The target is ribulose-phosphate 3-epimerase from Candidatus Magasanikbacteria.

Target sequence: MSIVIPAILTKSKEVFEHQIKIIESVSELVQIDICDGEFVPDKTFDLSALKEVVTSARYDFHLMVKNPGQVIEQLYDLPNINRILFHIEQVQFPTAEIEHIHGYGHGAWIAVNPETSLEDIEGYLYQADGVLFLAVHPGKQGQVLLPEVLEKIKQCKIKHPTVRVGIDGGVKKEHIAELKAIGVDEICVGSAVFAAPDPAVAFKELQEMAR

Starting nanobody binder, numbered sequentially: QVQLQESGGGLVAAGGSLRLSCAASGNISSINMEGWYRQAPGKERELVASIVESGSTRYADSVKGRFTISRDNAKNTVYLAMASLKPEDTAVYYCAAYQRKKPDSPYINGKYDSYWGQGTQVTVSS

The two are predicted to dock like this:
Amino acid sequence: MSIVIPAILTKSKEVFEHQIKIIESVSELVQIDICDGEFVPDKTFDLSALKEVVTSARYDFHLMVKNPGQVIEQLYDLPNINRILFHIEQVQFPTAEIEHIHGYGHGAWIAVNPETSLEDIEGYLYQADGVLFLAVHPGKQGQVLLPEVLEKIKQCKIKHPTVRVGIDGGVKKEHIAELKAIGVDEICVGSAVFAAPDPAVAFKELQEMAR
Amino acid sequence: QVQLQESGGGLVAAGGSLRLSCAASGNISSINMEGWYRQAPGKERELVASIVESGSTRYADSVKGRFTISRDNAKNTVYLAMASLKPEDTAVYYCAAYQRKKPDSPYINGKYDSYWGQGTQVTVSS
């Protein structure tokens, strides 16, 4: 059984506000992709917009940023944070970052690029609350899911069966059955939801398939 | 409910030292992290230092090597030892504590609570 998490990636405060209001009616969780223009070329909307939005949804922050610690400190007074996911490749001391996120009371996940090996992350898998595998290279939209990431996920679940695993990037309806079969716990979906004519309906269909 | 009371602020010459104290009372058994924040006139509040339940610490770059956060669990008190003070360290310093509630489900963490003291003024004269 897997859950689907809708993922918002936008440069626009207005698009963010619109998308959150649509999806909050059907999902308790929303992943918010944060890009700083340094780790990846694009920059998302200003974090101050988060304080202006009232929502029932809980936020999972996927930080695609050069300095995750600095961004985490800007979020300290935001009341609806669920989890913070940071890219291990941008952090000198991942153990300390995980402890710090837990200190605020949030879930702490590591996120990994397609090229990052399982061996490079194994030291953190039991301290973190889970691992998010990117199935595309970060910062570019419209990419096709990289099949080699599915093999990495499969090997991770074989070797570490109790570790919670998520996937993000290029996920479409036709992938859901395979993702369930290889043991993915959480499926982040962006454009397959938000580019659909009715995003709330698209989300519900995907979630039903993931059950 | 958690109550936080800061003390130890005051006027000090540049290059001097101060030690701030933050005494915690009330329902303190589940505090996950404590920290010091500061707010200078016309600026946003910023983290100075934090300490998690395990004892691990974090510092703002502007204070590394000059400030030390520590905790006395017997007194339920967190300290900020400030050395080599500069005029730009002038601010109101606030103690904060973070307290996590039990998760509602495997996917949803409980909402956290934050508690703040009233602040103590630190003024560093040139």

All structures and outcomes here are computed, not measured, with each effect drawn from comparing predicted interfaces.

## Mutant 1

Problem: How is V52Q expected to bind relative to the starting design?

Solution: It is likely impaired. In CDR2, Val52 rests against Glu99 and His100 on a target helix. Glutamine hydrogen-bonds to the Glu99 backbone but loses His100, suggesting that a polar bond is a poor trade for compact nonpolar contact here.

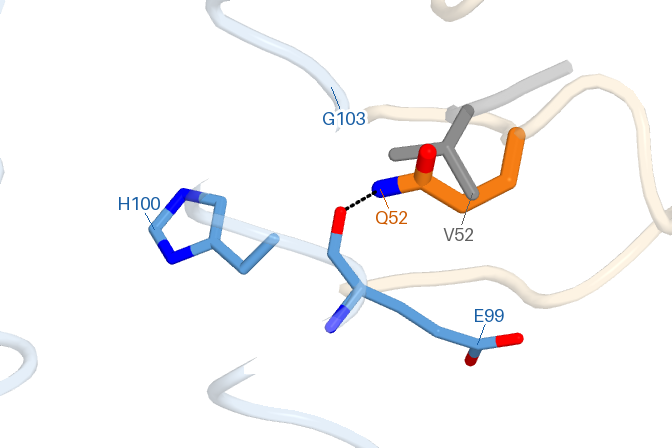
V52Q beside target Glu99, His100 and Gly103, with the old side chain gray, the new one orange and target residues blue. In every panel, a dashed line is a polar contact in that particular model; the discussion ignores those that don't recur across predictions.

## Mutant 2

Problem: What is the call on S56G+Y98K+I108L+G110F: keep, cut or indifferent?

Solution: Cut; predicted binding worsens sharply. Beforehand, CDR2's Ser56 grazes target Glu99. In CDR3, Tyr98 lies against target Tyr104, Ile108 meets target Glu28 and Leu29, and Gly110 skims target Arg58 and Gly105. The mutant cannot be placed reliably, so its contacts are unknown. Losing an aromatic ring or crowding the glycine site could each be responsible.

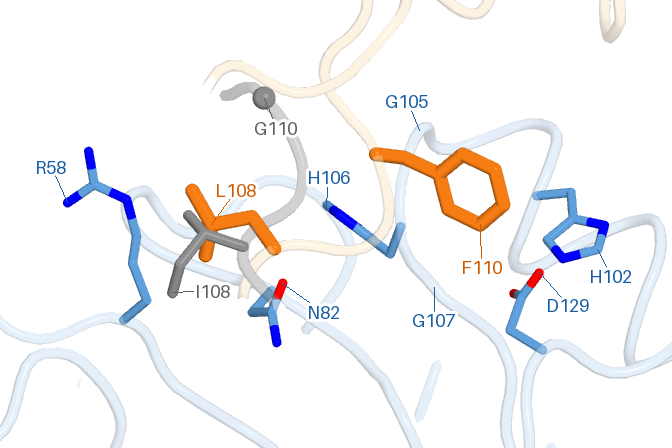
I108L and G110F with target Arg58, Asn82, Gly105 and His106.

## Mutant 3

Problem: Does predicted binding survive Y112K intact?

Solution: Yes, it is about unchanged, and the starting design remains the running best. CDR3's Tyr112 leans on target His106 and hydrogen-bonds to the target backbone at Tyr76 and Leu78. Lysine keeps all but the Leu78 bond, so its long chain and amine apparently stand in for the ring and hydroxyl.

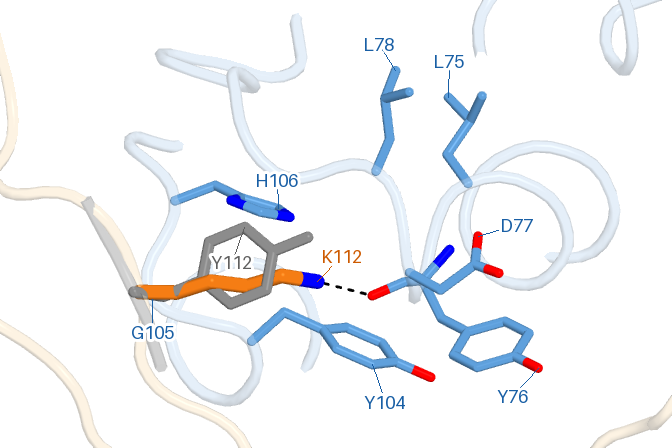
Y112K among target Tyr76, Leu78 and His106.

## Mutant 4

Problem: Should I108L+N109D bind worse than the running best?

Solution: No, it is predicted to bind better and is carried forward. In CDR3, Leu108 keeps isoleucine's contacts with target Glu28 and Leu29 and adds target Arg58 and Asn82.

Binder Asn109 was hydrogen-bonded to target Arg58 and Asn82. Aspartate retains a backbone bond to Asn82, forms a salt bridge with target Arg83 and bonds to target Trp109, though it sits near the like charge of target Asp129. Binder Gly110 also gains backbone bonds to target Arg58 and Asn82. Either substitution could account for the gain.

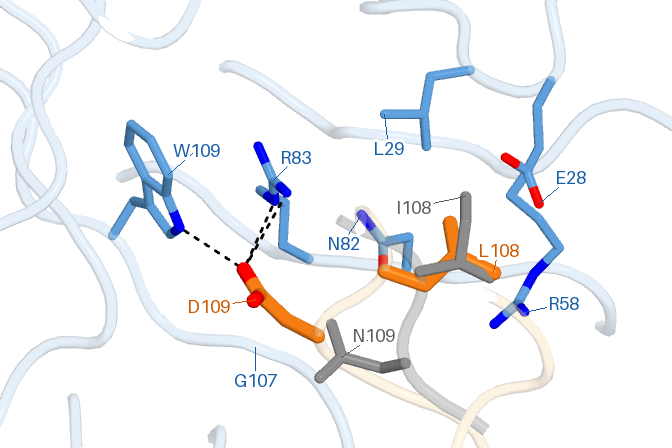
I108L and N109D with target Glu28, Leu29, Arg58, Asn82, Arg83 and Trp109.

## Mutant 5

Problem: If N32T+E34M+T57A+D109N were built, would it beat the running best?

Solution: Yes, by prediction, and all four substitutions stay. In CDR1, Thr32 touches target Gly103 as asparagine did and adds a hydrogen bond to its backbone. Position 34 has no lasting target contact either way, and CDR2's position 57 still only brushes target His100.

Restoring binder Asn109 gives up the bridge to target Arg83 but removes the charge beside target Asp129 and restores bonds to target Arg58 and Asn82. That bridge appears dispensable, though no substitution can be credited alone.

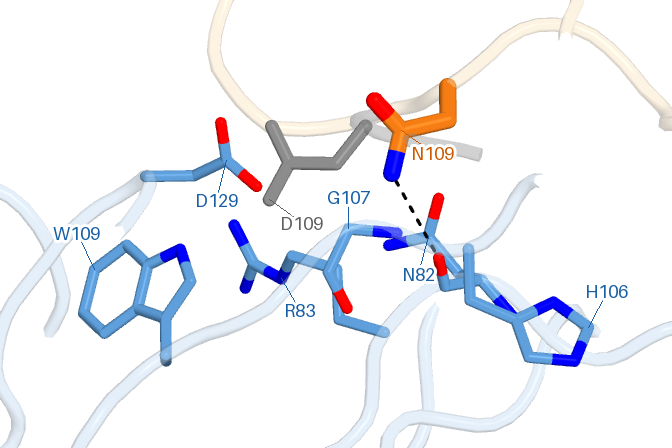
D109N near target Asn82, Arg83, Trp109 and Asp129.

## Mutant 6

Problem: For predicted binding, is K111R+S114L a gain, a loss or neutral?

Solution: A gain, making it the running best. In CDR3, Leu114 reaches target Asp77, where serine had no stable partner. Lys111 only grazed target Arg58, and arginine brings a like charge close to it, which hardly explains an improvement. Elsewhere, binder Met33 gains target His100, and binder Tyr98 bonds to the backbone of target Tyr76. The broader contact may outweigh the repulsion.

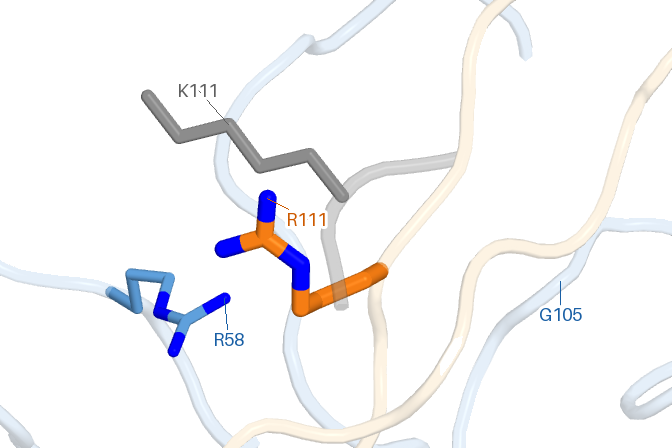
K111R with target Arg58 and Gly105.

## Mutant 7

Problem: What is the expected outcome of T32Q relative to the running best?

Solution: Binding is likely impaired. Binder Thr32 fits against target Gly103 and bonds to its backbone, whereas glutamine makes only glancing contact with target His102 and Gly103. The longer side chain probably overshoots a site that threonine and asparagine both reach.

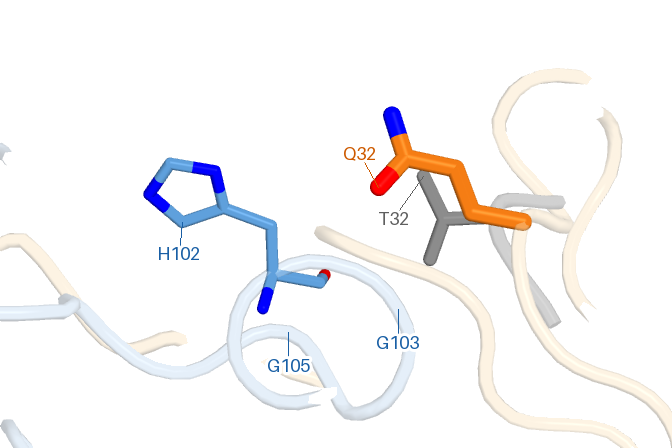
T32Q beside target His102, Gly103 and Gly105.

## Mutant 8

Problem: Should S54G+Y98M be kept or cut, or does it make no difference?

Solution: Cut; modelled binding is far worse. In CDR2, glycine loses Ser54's hydrogen bond to target Glu99. In CDR3, Met98 still touches target Tyr104 but cannot make tyrosine's bond to the backbone of target Tyr76. Binder Met33 and Ser56 also lose target His100. Both substitutions remove a bonding hydroxyl, and their costs cannot be separated.

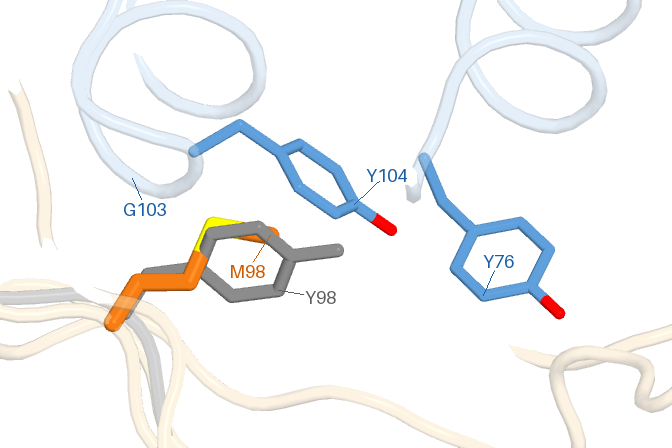
Y98M with target Tyr76, Gly103 and Tyr104.

## Mutant 9

Problem: Does binding come through R100G+L108R intact?

Solution: No, it is predicted to weaken. In CDR3, glycine gives up Arg100's contact with target Gly105. Leu108 lay against target Glu28, Leu29 and Arg58. Arginine there forms a salt bridge with Glu28, but loses Leu29 and sits close to the positive Arg58. Repulsion and lost nonpolar contact may together outweigh the bridge.

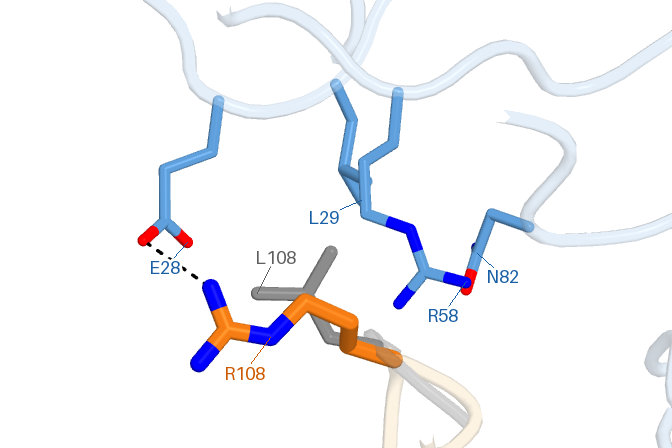
L108R among target Glu28, Leu29, Arg58 and Asn82.

## Mutant 10

Problem: Would Y112F be expected to bind worse than the running best?

Solution: No, it should bind better in the model, and it becomes the running best. By now, binder Tyr112 bonds to the target backbone at Leu78, Pro79 and Ile81 and touches target Pro79, Ile81, Gly105 and His106. Phenylalanine keeps only the contacts with Pro79 and His106, so contacts alone do not explain the gain. Perhaps the hydroxyl's bonds did not repay the cost of taking it out of water.

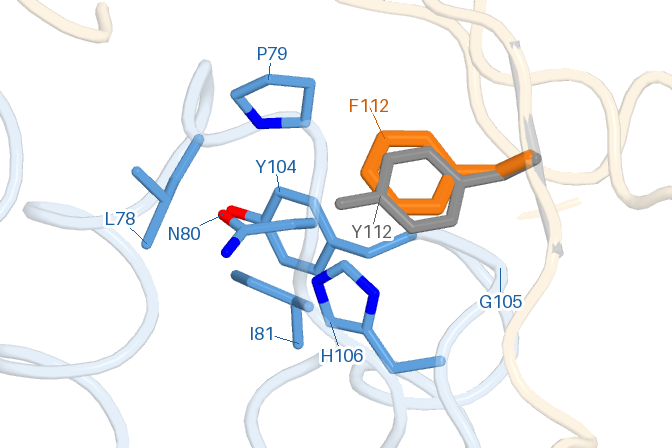
Y112F with target Leu78, Pro79, Ile81, Gly105 and His106.

## Mutant 11

Problem: Built on the current running best, would V52Q come out ahead?

Solution: Probably not; it is predicted to fall short. Binder Gln52 touches target Glu99 but again loses valine's contact with His100. Binder Met33 also loses that histidine, and binder Arg58 loses its salt bridge to target Glu97. The same result in two backgrounds suggests that valine fits this helix better.

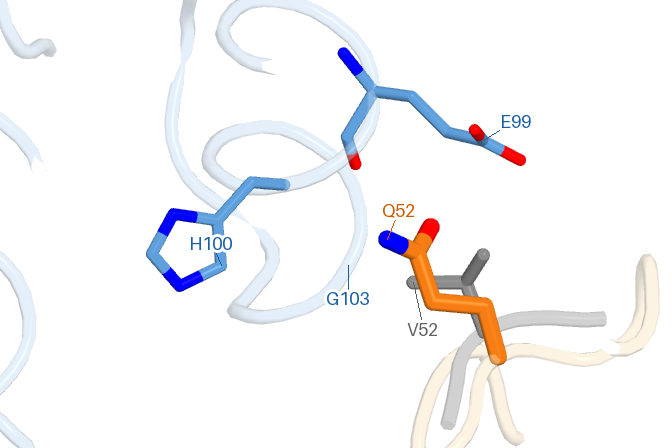
V52Q against target Glu99, His100 and Gly103.

## Mutant 12

Problem: Is S54E+L108P a gain, a loss or neutral?

Solution: A large predicted loss. Binder Glu54 trades serine's hydrogen bond to target Glu99 for simple contact between two acids. Binder Pro108 loses leucine's hold on target Leu29 and Arg58, and neighboring Asn109 loses its backbone bond to target Asn82. Charge repulsion, a proline-distorted CDR3 or both may be at work.

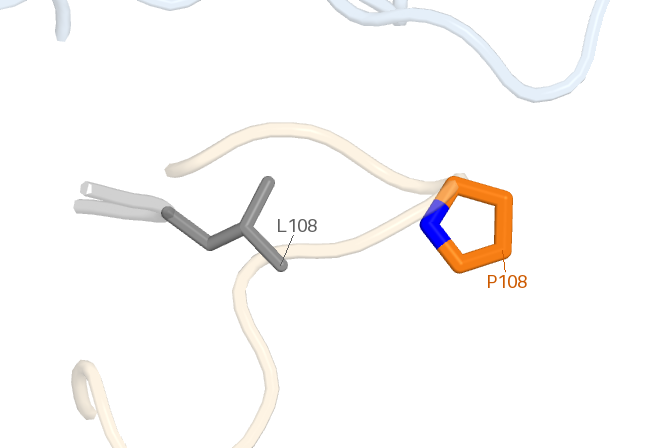
L108P, with the old binder laid onto the new pose and no target residue near enough to draw.

## Mutant 13

Problem: How should D104N+L108S compare with the running best?

Solution: Its predicted binding is impaired. In CDR3, Asp104 forms a salt bridge with target Arg58, while neutral asparagine merely brushes target Glu28. Binder Ser108 hydrogen-bonds to target Arg58 and Asn82 but gives up leucine's contact with target Leu29. The new bonds seem not to cover the combined loss.

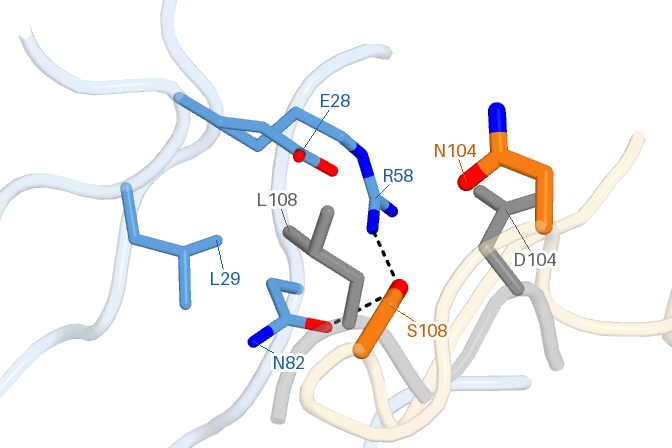
D104N and L108S with target Glu28, Leu29, Arg58 and Asn82.

## Mutant 14

Problem: Keep, cut or indifferent on V52L+Y98K+Y107G+L108F?

Solution: Cut; computed binding drops steeply. Binder position 52 shifts from target Glu99 and His100 to Gly103 and Tyr104. Binder Lys98 only skims target Tyr76 and Tyr104, which tyrosine engaged directly.

In CDR3, Gly107 still bonds to target Asn82 through its backbone, but loses the ring against target Ile3 and Leu29 and the bond to target Glu28. Binder Phe108 preserves leucine's contacts. The missing tyrosines are plausible causes, though neither is tested alone.

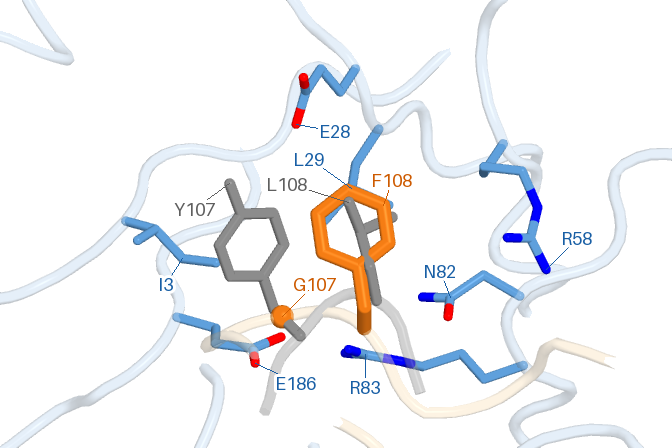
Y107G and L108F with target Ile3, Glu28, Leu29, Arg58 and Asn82.

## Mutant 15

Problem: Does binding survive A57Q+D104E+F112N+L114F intact?

Solution: No, it weakens greatly in the prediction. Binder Gln57 loses alanine's faint touch on target His100, while binder Glu104 keeps the bridge to target Arg58. Binder Asn112 leaves target Pro79 and His106 to bond with the target backbone at Tyr104 and Gly105. Binder position 114 moves from target Asp77 to Tyr76.

Tyrosine, lysine and phenylalanine at 112 all reached His106, so losing it may matter. However, binder Gly110 also loses its backbone bonds, and the cause is not isolated.

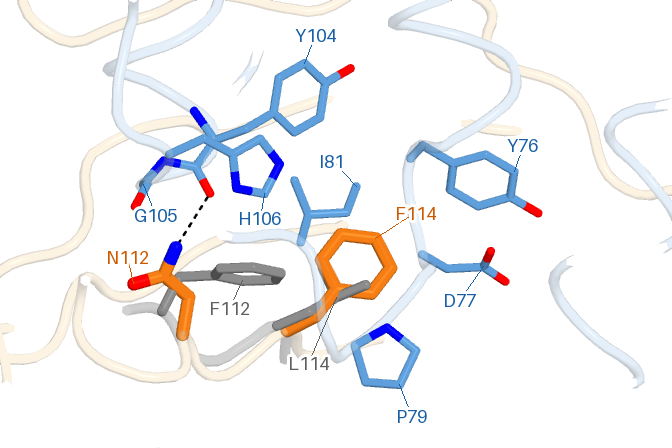
F112N and L114F with target Tyr76, Asp77, Pro79, Tyr104, Gly105 and His106.

## What the target favors

The best design is mutant 10, which carries N32T+E34M+T57A+I108L+K111R+Y112F+S114L. It has a confidently modelled interface and is predicted to bind far better than the start.

Final sequence: QVQLQESGGGLVAAGGSLRLSCAASGNISSITMMGWYRQAPGKERELVASIVESGSARYADSVKGRFTISRDNAKNTVYLAMASLKPEDTAVYYCAAYQRKKPDSPYLNGRFDLYWGQGTQVTVSS

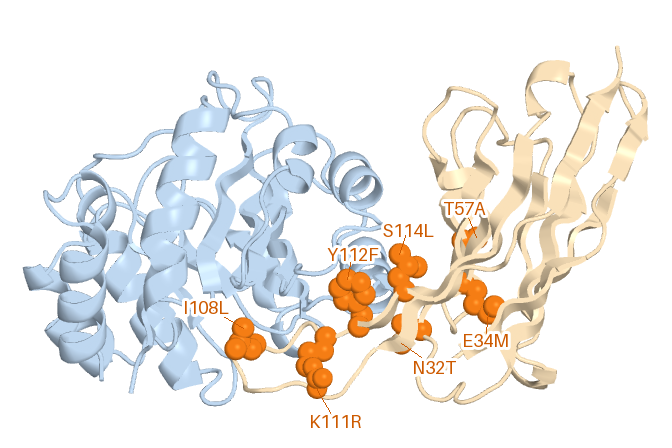
The final complex, with the target pale blue, the binder pale orange and side chains that differ from the start as orange spheres.

Along the target helix from Glu97 to Tyr104, the predictions favor compact residues at binder positions 32 and 52, specifically threonine and valine over glutamine. The best design also keeps Met33 against this helix, small hydroxyls at 54 and 56, and binder Arg58 paired with target Glu97. Binder Tyr98 links target Tyr104 and Tyr76, and framework Tyr37 and Trp116 also meet Tyr76.

In CDR3, the clearest preference is phenylalanine at 112, against target Pro79 and His106. Grouped substitutions more tentatively favor an acid at 104 facing target Arg58, tyrosine at 107 and leucine at 108 against target Leu29, and leucine at 114. Binder Asn109 and Gly110 supply backbone bonds to target Asn82.

The predictions discourage replacing the tyrosines at 98 and 107, placing an acid beside target Glu99, or putting arginine, serine or proline at 108, although each was tried only alongside other changes. Across these mutants, a new hydrogen bond or salt bridge is seldom favored when it costs close nonpolar contact.